The target is the reductase component of p-hydroxyphenylacetate 3-hydroxylase from Pseudomonadota. Its binding site combines an arginine-rich helix, several strands and the surrounding loops.

Target sequence: MTDVSSAMPAQEDEARQFRRTLAMFATGVAVITSERADGSPIGITVASFNSVSLDPPLVLFSVDRRCLSLDDLRAARRYTVNVLDESQRETSNRFATARGNKWDGVSFAGEGVGRLPGALAAFECESHAQHDGGDHVIFVGRVVRHAARHDGRPLIFFGGRYCSLDTTPVAA

Starting minibinder, 69 residues: MTREEIIELLFDRILEAAEEYPDDHLEQADRAEDALREIKEDPELDVDEDLDKELKKIINGFLLIVYIR

The two are predicted to dock like this:
Amino acid sequence: MTDVSSAMPAQEDEARQFRRTLAMFATGVAVITSERADGSPIGITVASFNSVSLDPPLVLFSVDRRCLSLDDLRAARRYTVNVLDESQRETSNRFATARGNKWDGVSFAGEGVGRLPGALAAFECESHAQHDGGDHVIFVGRVVRHAARHDGRPLIFFGGRYCSLDTTPVAA
Amino acid sequence: MTREEIIELLFDRILEAAEEYPDDHLEQADRAEDALREIKEDPELDVDEDLDKELKKIINGFLLIVYIR
Repeated sequence: MTDVSSAMPAQEDEARQFRRTLAMFATGVAVITSERADGSPIGITVASFNSVSLDPPLVLFSVDRRCLSLDDLRAARRYTVNVLDESQRETSNRFATARGNKWDGVSFAGEGVGRLPGALAAFECESHAQHDGGDHVIFVGRVVRHAARHDGRPLIFFGGRYCSLDTTPVAA
Repeated sequence: MTREEIIELLFDRILEAAEEYPDDHLEQADRAEDALREIKEDPELDVDEDLDKELKKIINGFLLIVYIR
């Protein structure tokens, strides 16, 4: 007879292992900012940002269908991808949650809901396409303006932890 | 236990996990899912379909960084 310890059901174990396998792909962290029809702001943390195309200039990210702001983001014509600096862990946590006033004390650079102060890079986008991604929606944005800081380092998400990037010099 | 008390119970469990594993978001996610399962399996707690959906949204709202990959 096999000893039985406090084991999870098999399907939950597989899902947890999949998340852990996914976590081995180090990513930057971004906050998607936008504006609802009534002018109120949207902010959503993602670790799914990636490039798509240089011509036309396209980027993508995906958002969980259970995200409370999803329907408002799907309706938005414009949004900004704010790539986070390593100092912005608290900002990441703020926009990764469904509770609290995400926007209390937040200010923007520029008109409307634009770039978050301190971001390492920003991509201001027009909504280009949306695709079904199972339990996520894939957003493709056409980049209309972008900027980057060269004096910062990215916030990294790896192995389920926030990390800093070790920038080893490229060998000559 | 009221609907509001059940919701608060889940929040308490999520916050406890964040305090115990402040840097391990995968562990926090596992503990939140454990808490939801335990709440749904407790015969003393009345979790209907609408409450189940709300509890799942709460978990996703705390753990979006883990689920948005």

In the starting complex, binder helix 2 faces target R16, R19 and R20, helix 3 meets the target loops around R66 and A98, and the C-terminal tail lies against the strand containing target T45 and V46. All structures and binding effects described here come from computation, not measurement. Each trial is compared with its parent, the best design up to that point.

## Trial 1: L26G+I68Q

In the parent, binder L26 in helix 2 rests against target R19, R20 and G160, while I68 in the tail touches target V46. As a result of L26G+I68Q, predicted affinity falls, and the parent is kept. The variant cannot be placed reliably on the target, so its contacts are unknown, and the effects of the two substitutions cannot be separated.

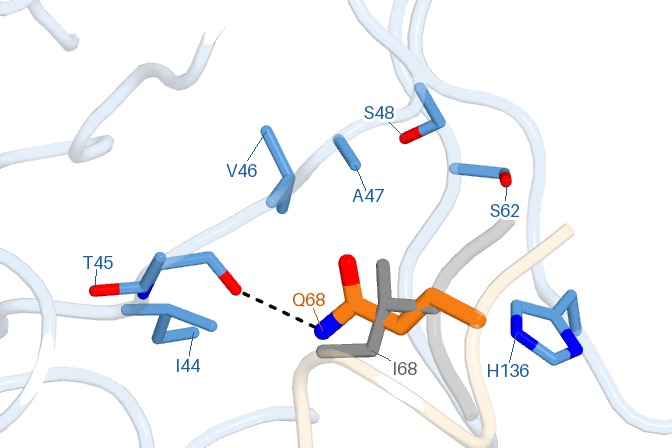
Binder I68Q near target T45, V46 and A47, with the old side chain in gray, the new one in orange and target residues in blue. These views use one predicted model apiece and draw its polar contacts as dashes; some don't hold up in repeat predictions, and the text doesn't count them.

## Trial 2: L26H

This substitution changes only the binder leucine that lies against target R19, R20 and G160. The L26H mutant is classified as affinity-reducing in the prediction and is set aside. No dependable bound structure emerges. A rigid, polar imidazole may fit less well than leucine along the aliphatic stems of the arginines.

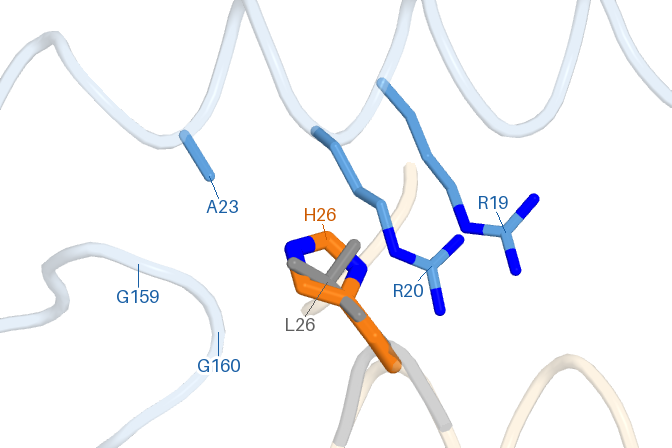
Binder L26H beside target R19, R20, A23, G159 and G160.

## Trial 3: D23W+R31V

Binder D23, in the loop before helix 2, forms a salt bridge with target R89 and a backbone hydrogen bond with target R161. Binder R31, in helix 2, sits near the like charge of target R16. In terms of predicted binding, D23W+R31V is a large step backward from the parent, which stays. The bound arrangement is uncertain. A bulky indole may be hard to accommodate in the loop, or valine may weaken the helix, but neither effect is isolated.

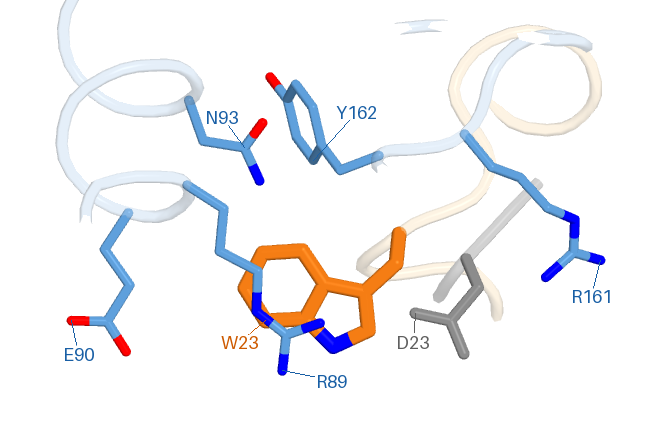
Binder D23W with target R89, N93, R161 and Y162.

## Trial 4: G61Y+I68F

Binder G61 in helix 3 makes main-chain hydrogen bonds with target T97 and A98, and binder I68 contacts target V46. As a result of G61Y+I68F, predicted affinity is essentially neither gained nor lost, and the parent remains. Y61 leans on target L68 and A98 without the glycine's hydrogen bonds, while F68 reaches target T45, V46 and H136. The added aromatic contact may roughly offset the lost bonds.

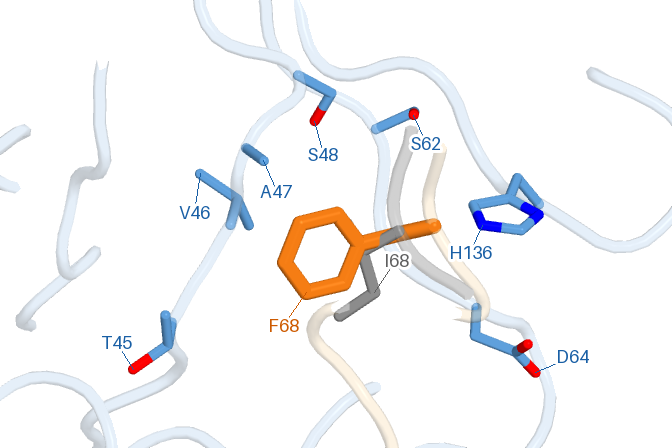
Binder I68F among target T45, V46, A47 and H136.

## Trial 5: L15D+G61N

Binder L15 in helix 1 has no persistent target contact, whereas G61 bonds to the backbone of target T97 and A98. The L15D+G61N mutant is computed to be affinity-enhancing and becomes the parent.

D15 forms a salt bridge with target R99. N61 keeps the main-chain bond to target A98, hydrogen-bonds to the backbone of target R66 and L68, and lies against that leucine. Binder E27 also gains a salt bridge with target R20. Either the charge pairing or the amide's bonds to the loop could account for the gain.

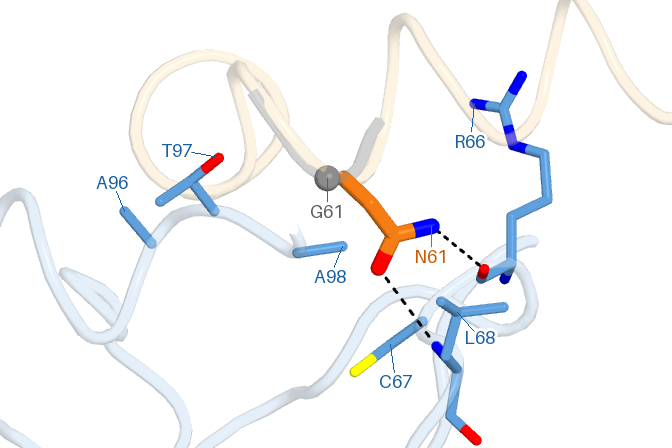
Binder G61N with target R66, C67, L68, T97 and A98.

## Trial 6: D24P+D30T

Binder loop residue D24 lies against target R161 and pairs with its charge, while D30 in helix 2 forms salt bridges with target R16, R19 and R20. For modelled binding, D24P+D30T is a major setback, and the parent is retained. No trustworthy placement of the variant is obtained. Removing carboxylates from a strongly basic surface is a plausible cause, although proline and threonine could also disturb the binder's backbone.

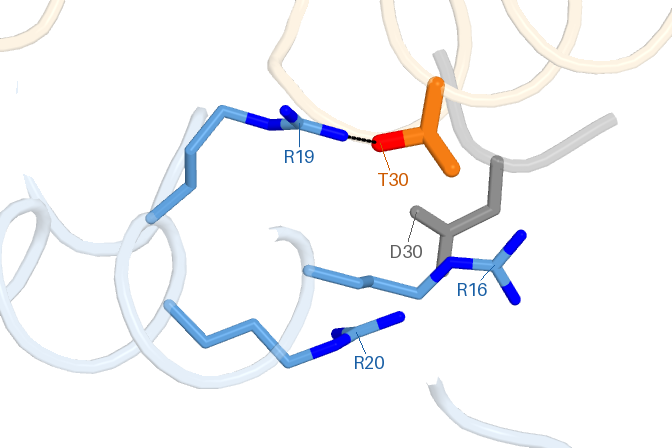
Binder D30T facing target R16, R19 and R20.

## Trial 7: K57M+F62N

In binder helix 3, K57 only grazes target L68, and F62 rests on target T97 and R99. With K57M+F62N, predicted affinity rises, and both substitutions are carried forward.

M57 settles against target R66, and N62 hydrogen-bonds to target T97 and the backbone of A98. Binder K56 also comes against target R66 despite their like charges, while binder Y67 loses its backbone bond to target H136. Removing a positive charge and adding an amide may both suit these arginine-bearing loops, but their shares are unresolved.

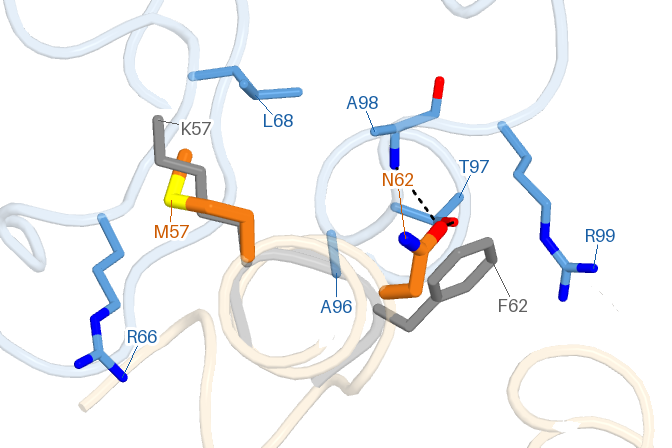
Binder K57M+F62N with target R66, L68, T97, A98 and R99.

## Trial 8: D34W+I68L

Binder D34 in helix 2 pairs with target R16 but also lies near the acidic target E12. Binder I68 now contacts target A47 and F157. The prediction classes D34W+I68L as affinity-reducing, so it is not adopted.

W34 touches target M8. Binder L68 meets target V46, V63 and D64 and makes a main-chain bond with A47. Target R16 loses its salt bridges to binder positions 33 and 34, which may outweigh the new nonpolar contacts.

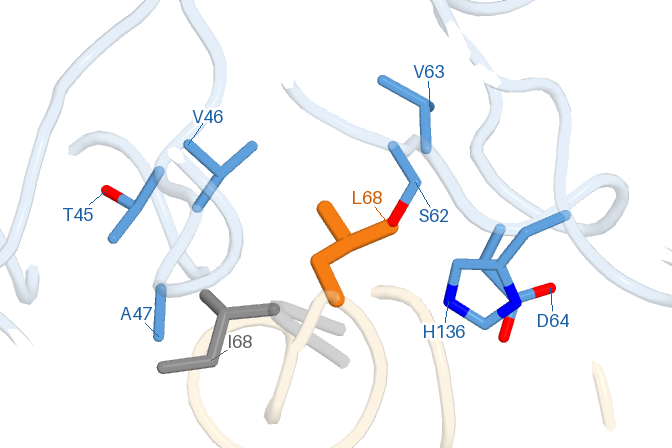
Binder I68L near target V46, A47, V63 and D64.

## Trial 9: D30Y+D34S

Binder D30 pairs with target R16, R19 and R20, and D34, a helical turn away, also engages R16. In terms of expected binding, D30Y+D34S falls far behind the parent and is dropped. Y30 merely lies against target R16, and S34 makes no lasting contact. The likely cause is lost charge complementarity with the arginine-rich helix, consistent with trial 6, although neither trial changes D30 alone.

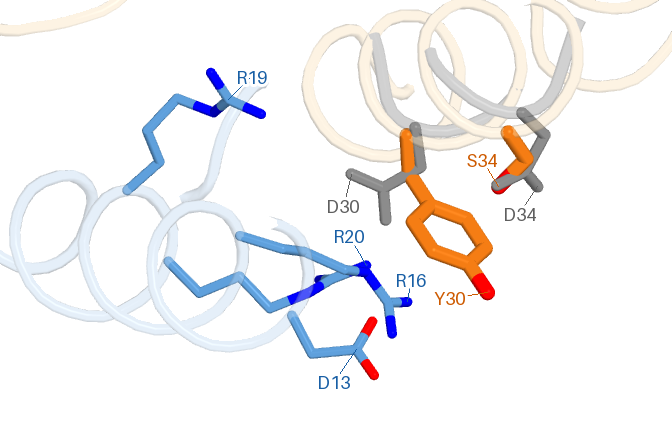
Binder D30Y+D34S opposite target D13, R16, R19 and R20.

## Trial 10: N61D

Binder N61 hydrogen-bonds to the backbone of target R66, L68 and A98 and touches target C67 and L68. As a result of N61D, computed affinity declines, and asparagine stays. D61 retains contact with target L68 and the main-chain bond to A98, but the bonds to target R66 and L68 disappear. Aspartate is similar in size but lacks the amide NH₂, suggesting that hydrogen-bond donation is what asparagine contributes here.

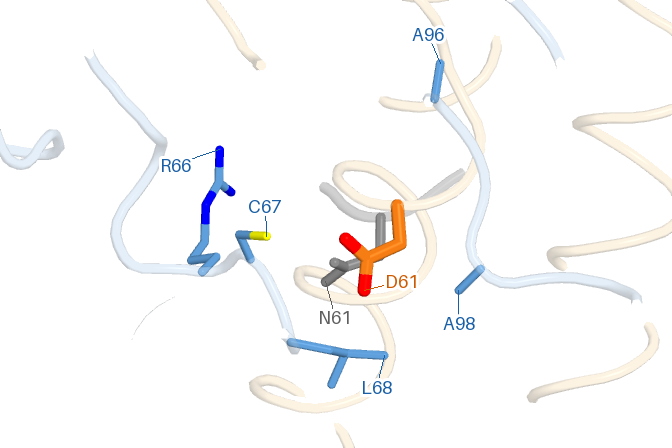
Binder N61D beside target R66, C67, L68, A96 and A98.

## Trial 11: D23T+R69E

Binder D23 engages target R89 and R161, while the terminal R69 only brushes target D64 and H136. The D23T+R69E mutant is predicted to be about affinity-neutral, leaving the parent in place. T23 gives up the salt bridge but hydrogen-bonds to target R161, and E69 contacts target L22. Binder L64 and I65 also gain contacts. The pairing with target R89 therefore seems either dispensable or compensated by changes in the tail.

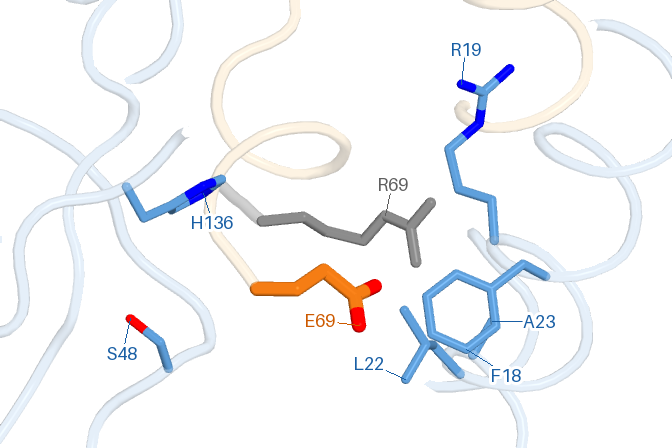
Binder R69E near target R19, L22, A23 and H136.

## Trial 12: L26A

Binder L26 fills the space beside target R19, R20, G159 and G160. In predicted binding, L26A is a large step down from the parent, which is kept. A26 makes a backbone hydrogen bond with target R20 but loses the leucine's packing. Because alanine generally suits helices, the loss probably reflects a side chain too short to cover this patch.

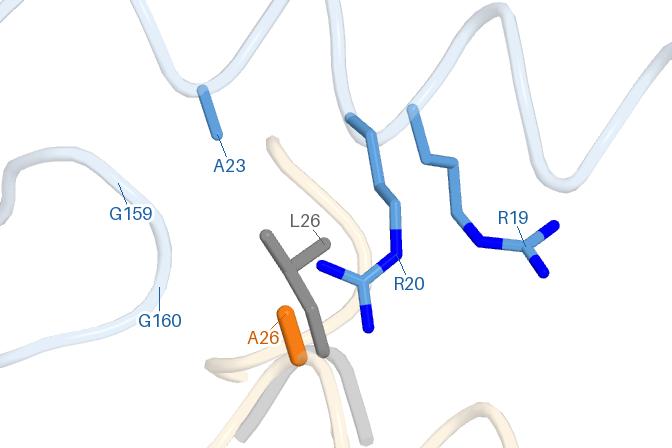
Binder L26A with target R19, R20, G159 and G160.

## Trial 13: I68N

In the parent's tail, I68 lies against target A47 and F157. As a result of I68N, predicted affinity increases greatly, and the variant becomes the parent.

N68 hydrogen-bonds to the backbone of target T45 and D64, nestles against target V46 and V63, and makes backbone bonds with target A47 and S48. Nearby, binder L63 gains a main-chain bond to target A96, and binder L64 reaches target I44. A compact amide appears to satisfy polar backbone groups that a hydrocarbon side chain cannot, perhaps seating the whole tail better. The longer glutamine of trial 1 is no clean comparison, since it accompanies L26G.

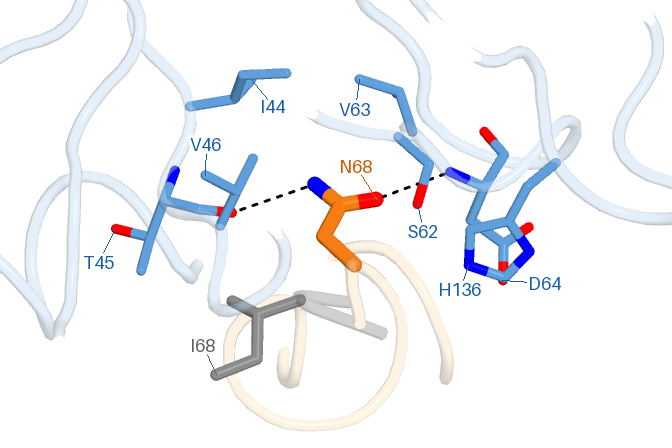
Binder I68N among target T45, V46, V63 and D64.

## Trial 14: N60Q+L64W

Binder N60 in helix 3 hydrogen-bonds to target D64 and touches target R66. Binder L64 in the tail contacts target I44, C67 and A96. The N60Q+L64W mutant is modelled as affinity-reducing and is not carried forward.

Q60 still touches target R66 but loses the hydrogen bond. W64 keeps the leucine's contacts and extends to target F95, T97 and A98, while binder N62 shifts its bond from target A98 to T97. The broader contact may not repay the disturbed hydrogen bonding.

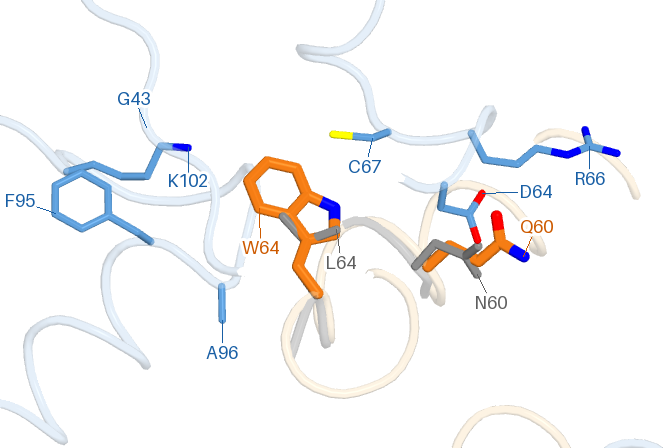
Binder N60Q+L64W with target D64, R66, C67, F95 and A96.

## Trial 15: L26E+N60D

Binder L26 rests on target R19, R20 and G160, and binder N60 bonds to target D64 beside R66. In terms of computed binding, L26E+N60D is neither a clear gain nor a clear loss, so the parent stands.

E26 lies against target R20, A23 and G160 and forms a salt bridge with R19. D60 pairs with target R66 but sits near the like charge of target D64. Glutamate may supply enough length and a suitable charge to stand in for leucine, though opposing effects of the two substitutions could also cancel.

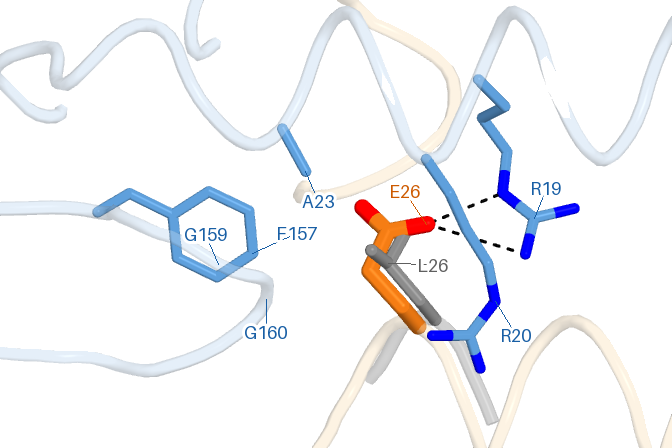
Binder L26E beside target R19, R20, A23 and G160.

## The design and its interface

The best design overall is that of trial 13, which carries L15D+K57M+G61N+F62N+I68N. It is predicted to bind far better than the starting design, and its interface is modelled with confidence.

Final sequence: MTREEIIELLFDRIDEAAEEYPDDHLEQADRAEDALREIKEDPELDVDEDLDKELKMIINNNLLIVYNR

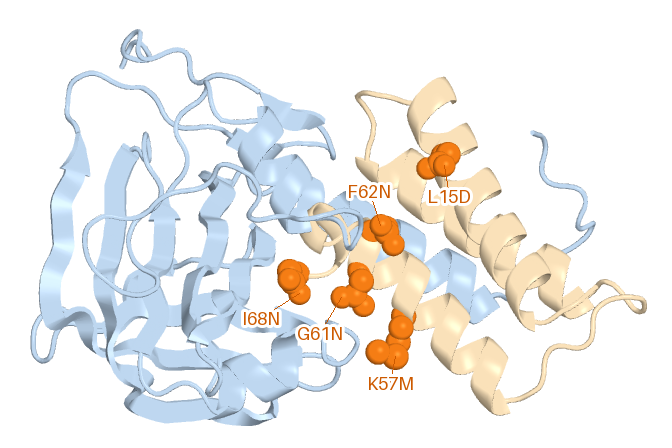
The whole final complex, with the target in pale blue, the binder in pale orange and the side chains that differ from the start as orange spheres.

The predictions favor acidic binder residues opposite the target's arginines. Binder E27, D30, E33 and D34 face the helix bearing target R16, R19 and R20, while binder D15 and D24 pair with target R99 and R161, respectively. Binder position 26 needs a side chain that can lie along the arginines and reach target G160. Leucine serves, and glutamate is tolerated alongside N60D.

In helix 3 and the tail, the predictions favor small amides that bond to the target's backbone. The evidence is clearest for asparagine at binder positions 68 and 61, while N62 is supported only together with M57. Binder L64 and I65 supply nonpolar contact beside them.

The predictions disfavor alanine or histidine at binder position 26 and aspartate at 61. On the less direct evidence of paired substitutions, they also argue against removing the acids at 30 and 34. Bulk alone appears to offer little, as no variant introducing a large aromatic side chain improves predicted binding.